The target is the tyrosine recombinase XerD from Bacteroidota.

Target sequence: MLFEELIEKDPTALIEGPKLGRKLPDTLEYDEIEKIFEAIDLSAAEGARNRAMLEVLYSSGLRVSELVELKLANVYFDIGFLRVIGKGNKERLVPVGRDAMKYLKIYMEEVRVHVPVQKSFESYVFLNRRGRKLTRVMVFLIIKSLAEKIGLKKTISPHTFRHSFATHLIEGGADLRAVQEMLGHESITTTEIYTHLDRDYLRQVIQEFHPRS

Starting minibinder sequence: MKLRLQLVNIHDDELMEAREYDVDKEEFDKNPEKVLKEVGNDIALTYLRREGHNVRPRDVDAFPDEQDDDGEIFVFAKVIDTGIIYAAIVEVLN

Predicted complex (target, then binder):
């Protein structure tokens, strides 16, 4: 009862969970997201990487730490899923949106293959120019720089993309439990979530309710 | 207390500048945004001047980011005239 009433009133509060002393993050409008993506110069050396990175971040709602730790073996192009390892080494399957899958494939097959990957970093999807894994600070800096380039008045970060992902799915009518599963939240019992987990269902949620699926 | 800032480049996170700052722990605990802004401005100005740029304190605007549950602190410094943003990783020492 109380849990259901809270969901009906402010579903994003349950998804993001309360953080002591913090405001709810801003949400990007769909056209703001489009402007950010269009500002990425695909002819630049890191353009394909940055486009794939942000498409995944928005399309799948990953934490920035999950994004930079994403491994090649955890990208399932054939079924359109990512295997994401979150806090406490807990795994979840998250669908990949159509645009995100497109740009991941372009980056991984046409650009990444030419990066001089350093020995310890061969398994990571997103690499910096020297062949080491992309770091959290670089993701923040890329996002801040893109926001500045388009004159965006909001302060944004990777968390803003994740919050926008959740908000847009819920506003589109997505089931809250499906969104919480994709985000890796444990506000609903783990057993209940796993009992209802279905890869085809989660893919359908993205396809039917996410603006860029 | 001491803060170590490491300014990194956007392409490969290679270190551009590193500095340590002695800060008042009570002031940092009460108003971390103000302290981080001050040290962020300083490291960016120091780097830019070393690279030959004629910059004044008013030409740079540092701003901290939110601290997530992982506890890592980032400070960004924007050059107002160009909009170029630099990032620093902040480490609390001692």
């Amino acid at each position: 009862m109380l849990f259901e009433e809270l969901i009906e009133k402010d579903p994003t509060a349950l998804i993001e969970g309360p953080k002591l002393g913090r405001k709810l993050p801003d949400t990007l409008e769909y056209d703001e997201i489009e402007k950010i993506f269009e500002a990425i110069d695909l002819s630049a050396a890191e353009g394909a990487r940055n486009r794939a990175m942000l498409e995944v971040l928005y399309s799948s709602g990953l934490r920035v730490s999950e994004l930079v730790e994403l491994k090649l073996a955890n990208v399932y192009f054939d079924i359109g899923f990512l295997r994401v390892i979150g806090k406490g080494n807990k795994e979840r399957l998250v669908p990949v949106g159509r645009d995100a899958m497109k740009y991941l494939k372009i980056y991984m097959e046409e650009v990444r293959v030419h990066v001089p990957v350093q020995k310890s970093f061969e398994s990571y999807v997103f690499l910096n120019r020297r062949g080491r894994k992309l770091t959290r600070v670089m993701v923040f800096l890329i996002i801040k720089s893109l926001a500045e380039k388009i004159g965006l008045k909001k302060t944004i970060s990777p968390h803003t993309f994740r919050h926008s992902f959740a908000t847009h799915l819920i506003e589109g009518g997505a089931d809250l439990r499906a969104v919480q599963e994709m985000l890796g939240h444990e506000s609903i019992t783990t057993t209940e979530i796993y009992t209802h987990l279905d890869r085809d269902y989660l893919r359908q949620v993205i396809q039917e309710f996410h603006p860029r699926s | 207390m001491k803060l170590r800032l490491q300014l990194v480049n956007i392409h490969d996170d290679e270190l551009m500048e590193a500095r340590e700052y002695d800060v008042d722990k009570e002031e940092f605990d009460k108003n971390p945004e103000k302290v981080l802004k001050e040290v962020g401005n300083d490291i960016a100005l120091t780097y830019l001047r070393r690279e030959g740029h004629n910059v004044r304190p008013r030409d740079v605007d540092a701003f901290p980011d939110e601290q997530d549950d992982d506890g890592e602190i980032f400070v960004f410094a924007k050059v107002i005239d160009t909009g170029i943003i630099y990032a620093a990783i902040v480490e609390v020492l001692n």

All structures and binding effects described here are predictions, and none has been measured.

The first variant carries the binder edit E14N and is predicted to bind far more weakly than the starting sequence. E14 lies in a loop and forms a salt bridge with target R130. With the shorter, neutral asparagine, no reliable binding mode emerges, which suggests that negative charge matters here. The starting design remains the parent sequence.

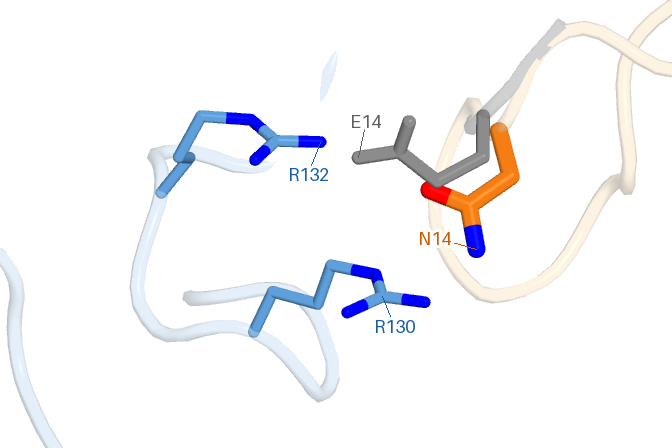
E14N overlaid on the parent pose near target R130 and R132, with the old side chain in gray, the new one in orange and target residues in blue. Throughout, dashed lines are the polar contacts of just the one model drawn; the text counts only contacts that most of the models share.

Combining D68E with I85P is expected to hurt severely, and neither edit is kept. In the parent sequence, D68 on strand 3 pairs with target R136, while I85 on strand 5 rests against target L141, K144 and E148. The variant cannot be placed with confidence. Proline may disrupt the strand's hydrogen bonding, but this comparison cannot separate the edits.

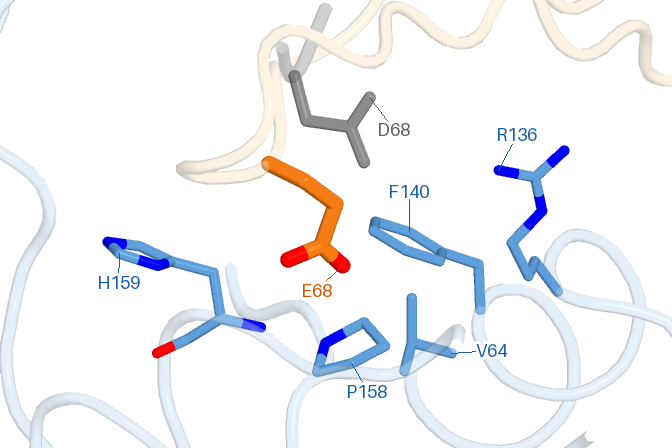
D68E with target V64, R136, F140, P158 and H159.

With D68E alone, predicted affinity again falls sharply. The salt bridge to target R136 disappears, the glutamate finds no lasting partner, and the binder adopts a different pose. Since the charge is unchanged, the extra methylene probably misplaces the carboxylate. The edit is damaging even without I85P and is discarded.

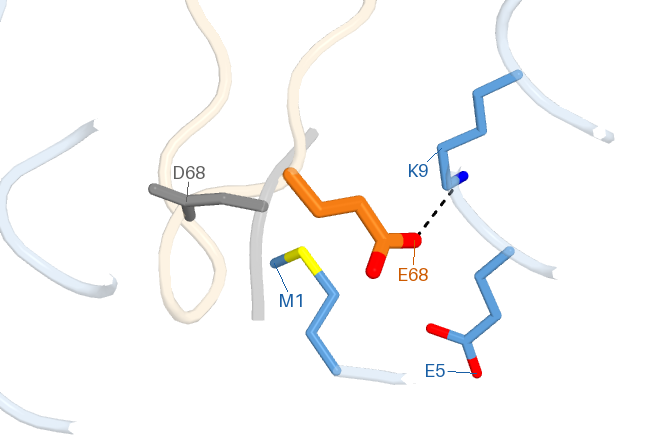
D68E near target M1, E5 and K9, with the old binder overlaid on the new pose.

The F74A variant underperforms in silico by a wide margin. F74, on strand 4, lies against target R136, V137 and F140, and trimming it to a methyl group leaves no dependable model of the complex. The ring likely supplies important nonpolar contact with this target helix, and the parent sequence retains it.

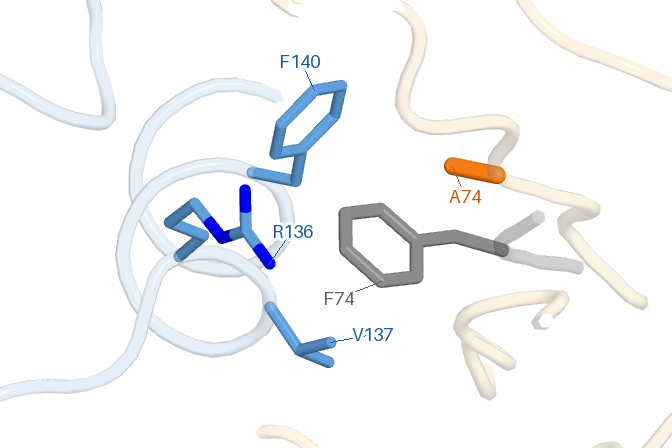
F74A with target R136, V137 and F140.

Together, V8L and H11D are predicted to be very harmful. V8 on strand 1 only grazes target V137 and L141. Loop residue H11 contacts target E46 and R129, hydrogen bonding to the former and, backbone to backbone, to the latter. The variant has no convincing pose and is dropped. Aspartate may repel target E46, or leucine may crowd the interface, but neither effect is isolated.

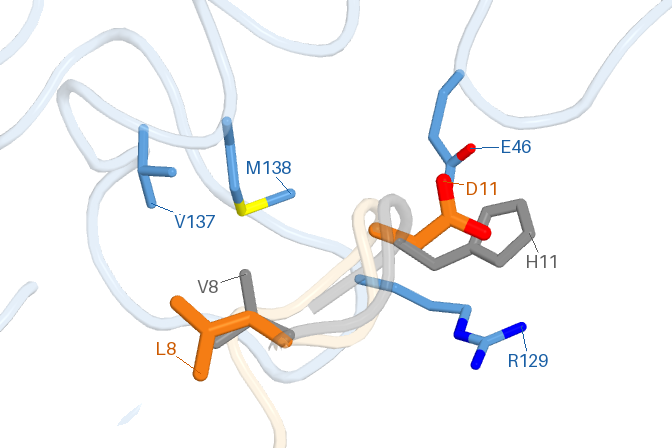
H11D and V8L overlaid on the parent pose near target E46, R129, V137 and M138.

The P64D variant is predicted to bind far more tightly. Proline at this strand 3 position has no persistent target contact, whereas aspartate forms salt bridges with target K23 and K144. Elsewhere, binder F28, P32 and E66 gain contact with target P18, L20 and K144, respectively, while binder D65 loses its bridge to K144 and binder D12 stops resting against target N128. The benefit plausibly combines charge complementarity with a more regular strand. This variant becomes the parent sequence.

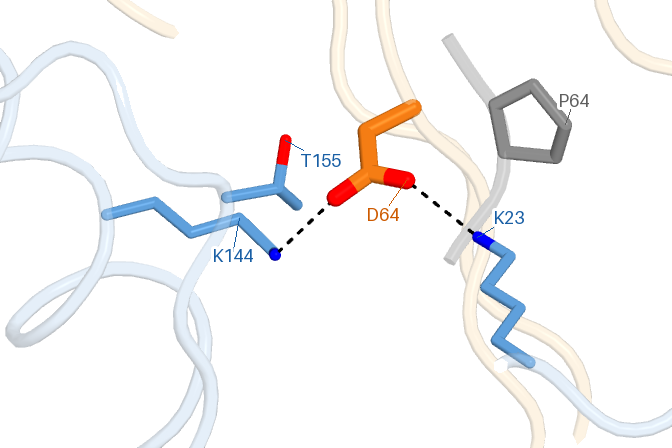
P64D near target K23, K144 and T155, with the old binder overlaid on the new pose.

Predicted affinity falls steeply with D12L. The loop aspartate forms a salt bridge with target R130, and backbone hydrogen bonds link it to target N128 and R132; leucine merely leans on R132. The pose shifts, moving binder I10 from target I142 toward T135, V137 and M138, and binder H11 loses its packing against target R129. A bulky nonpolar side chain seems to fit this polar site poorly, and the edit is rejected.

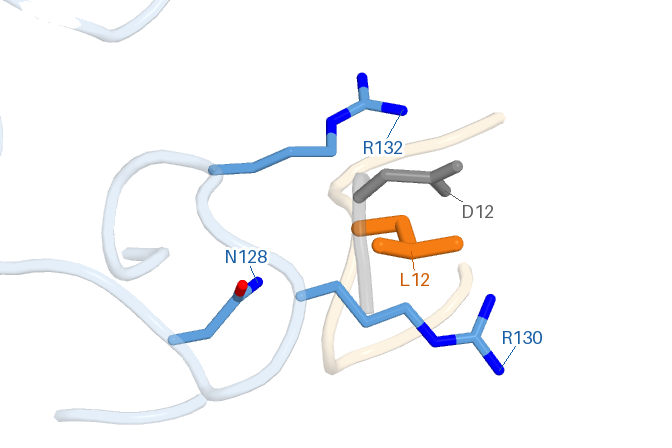
D12L near target N128, R130 and R132, with the old binder overlaid on the new pose.

K78Q is expected to hurt. The strand 4 lysine lies against target E148 and pairs with its charge, whereas glutamine holds no consistent contact. Binder D65 and D70 gain interactions with target R22 and S65, respectively, but binder I10, F28 and L36 lose nonpolar contacts. The gains apparently do not offset the losses, so lysine stays.

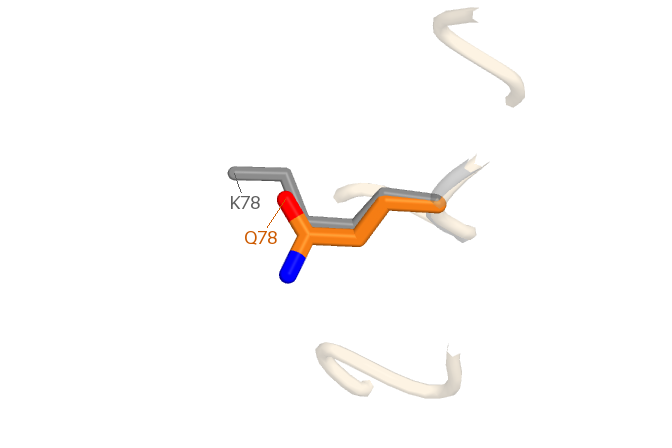
K78Q with the old binder overlaid on the new pose and no target residue near enough to draw.

A variant carrying D69Y and I73F is predicted to bind much more weakly. In the parent sequence, loop residue D69 touches target R63, and I73 on strand 4 meets target P18 and L20. With both aromatic residues present, the binder's placement becomes uncertain. Either ring could be too large for its site, and neither is carried forward.

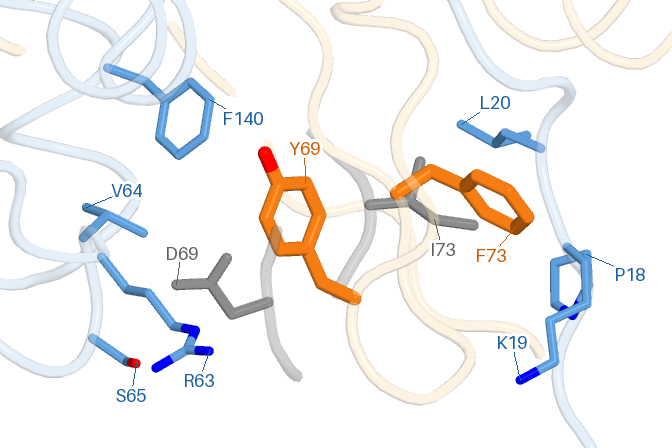
D69Y and I73F overlaid on the parent pose near target P18, L20, R63 and S65.

The pair E14D and D69E is predicted to be harmless, though without clear benefit. Binder D14 keeps the salt bridge to target R130 and also reaches R132, while binder E69 trades contact with target R63 for hydrogen bonds to S65. Both loop positions remain acidic, and the contrast with E14N suggests that charge matters more than length at position 14. The parent sequence is unchanged.

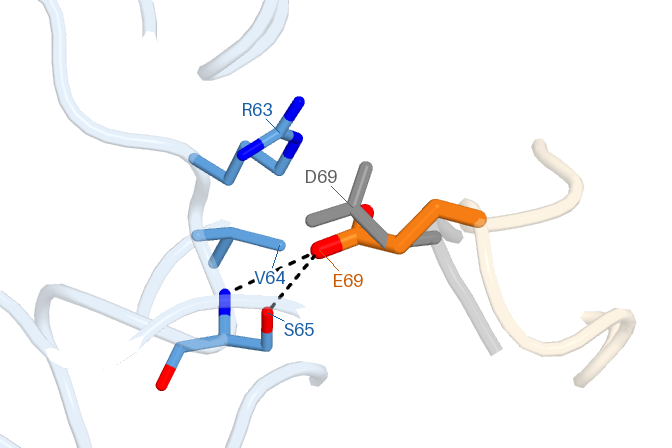
D69E with target R63, V64 and S65.

With D12G and D70L, predicted affinity rises. Glycine gives up the aspartate's interactions with target N128, R130 and R132 and only brushes M138, while neighboring binder D13 gains a salt bridge to target R129. In the other edited loop, L70 loses the bridge to target R136 but lies against both R136 and S65. Glycine may let its loop settle, and leucine may add useful nonpolar contact, but neither can be credited separately. Both enter the parent sequence, which suggests that D12L suffers more from added bulk than from lost charge.

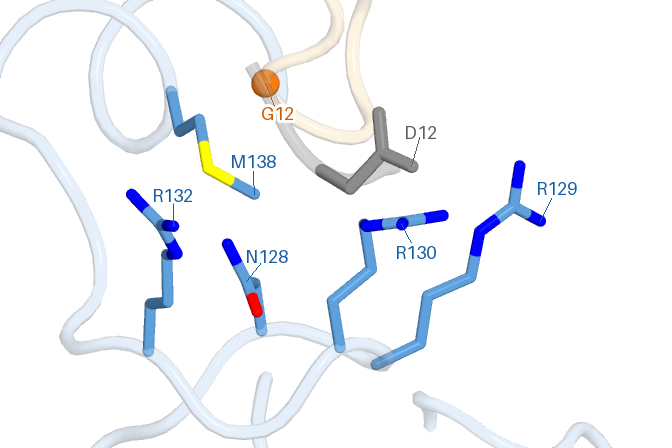
D12G with target N128, R129, R130, R132 and M138.

Against this parent sequence, D64E with A87V greatly underperforms in silico. Binder E64 preserves the salt bridge to target K144. On strand 5, A87 sits against target L141, whereas valine contacts V137 instead. Binder V8, I10 and D13 also lose their respective contacts with target V137, I142 and R129. The branched side chain may wedge the surfaces apart, and the pair is set aside.

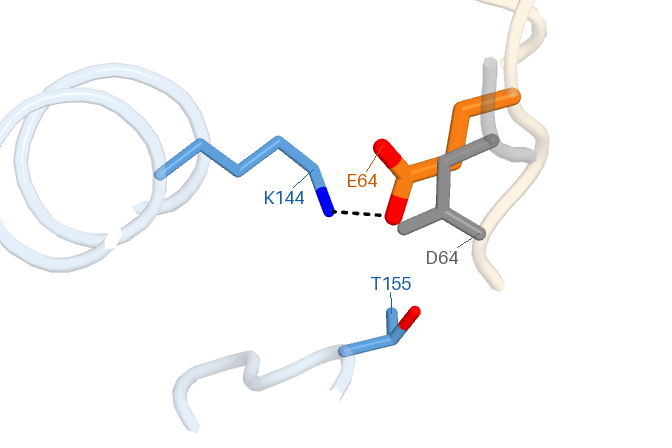
D64E, from the variant also carrying A87V, with target K144 and T155.

D64E by itself leaves predicted affinity about the same. Glutamate still pairs with target K144 and adds a hydrogen bond to T155, while binder F63 loses contact with K144. Either acid therefore seems acceptable, which points to A87V as the likely cause of the preceding loss. The parent sequence keeps D64.

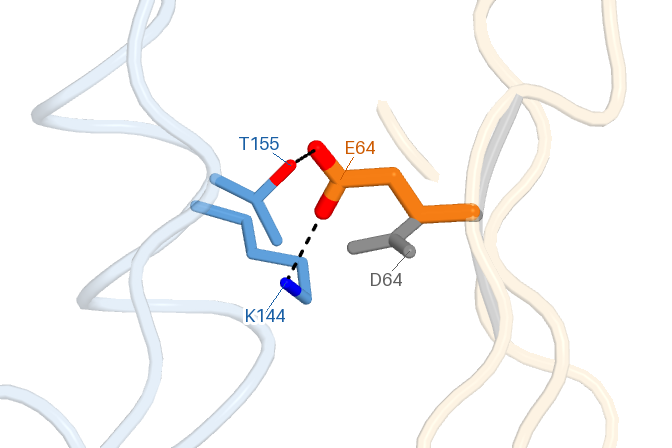
D64E alone with target K144 and T155.

D81K is expected neither to help nor to hurt. This loop position makes no sustained target contact with either side chain, which probably explains why reversing its charge has so little effect. The edit is not adopted.

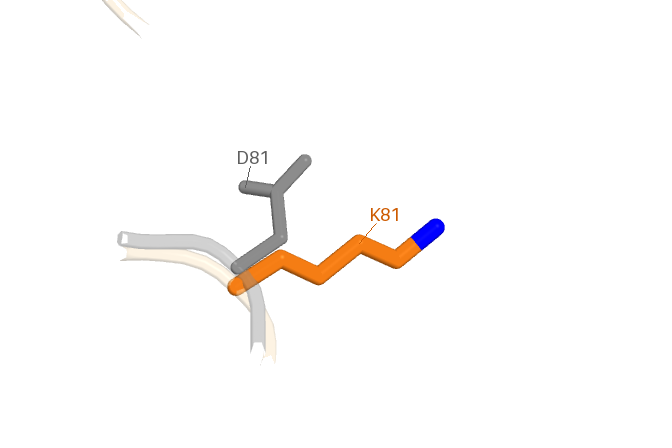
D81K, with no target residue near enough to draw.

The variant with D13N and E66V is predicted to bind about as tightly as the parent sequence. Binder residue 13 exchanges its salt bridge to target R129 for a hydrogen bond to R130. On strand 3, V66 loses the glutamate's bridges to target R22 and K144 but stays against F140, and binder D64 gains contact with target T155. The lost bridges may be dispensable or offset by the new interactions; the contacts do not settle which. Neither edit is retained.

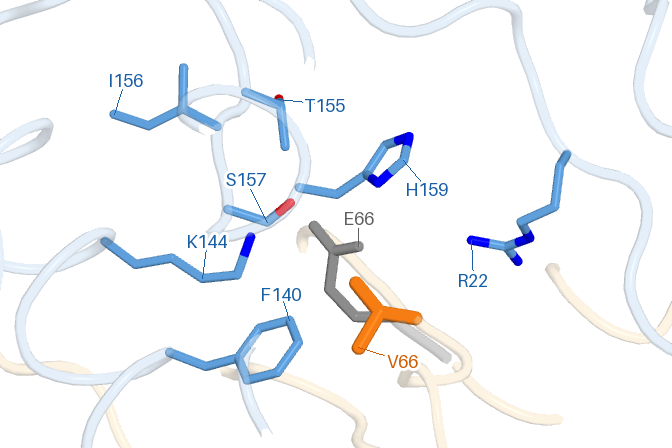
E66V with target R22, F140, K144, T155 and S157.

The best design overall carries D12G, P64D and D70L. It is predicted to bind far more tightly than the starting sequence, and its interface is modelled with confidence.

Final sequence: MKLRLQLVNIHGDELMEAREYDVDKEEFDKNPEKVLKEVGNDIALTYLRREGHNVRPRDVDAFDDEQDDLGEIFVFAKVIDTGIIYAAIVEVLN

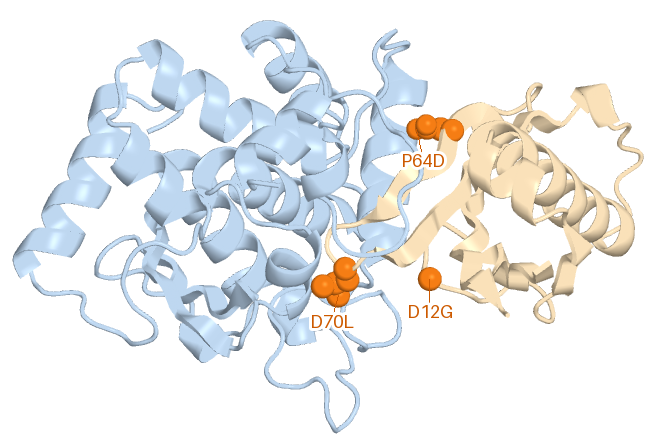
The final complex, with the target in pale blue, the binder in pale orange and side chains that differ from the start as orange spheres.

The predictions favor a binder that lays a nonpolar sheet face across the target helix bearing V137, F140 and L141. Binder F74, F76, I85, A87 and I89 form this face, flanked by V8 and I10, while P32, L36 and I73 meet target L20. The variants support a large aromatic ring at position 74 and a small side chain at 87; the other roles rest mainly on modelled contacts.

Around this core, the predictions favor complementary charges: an acid at binder position 64 for target K144, aspartate specifically at 68 for target R136, and lysine at 78 for target E148. An acid is also preferred at binder position 14, although its bridge to target R130 is not among the final contacts. Glycine at 12 and leucine at 70 are favored as a pair, whereas positions 13 and 66 jointly tolerate neutral residues and 81 accepts either charge. The changes to avoid are leucine at 12, loss of charge at 14 or 78, proline at 64, a longer acid at 68, removal of the ring at 74 and, probably, added bulk at 87. V8L with H11D and D69Y with I73F are disfavored as combinations, with the contribution of each edit unresolved.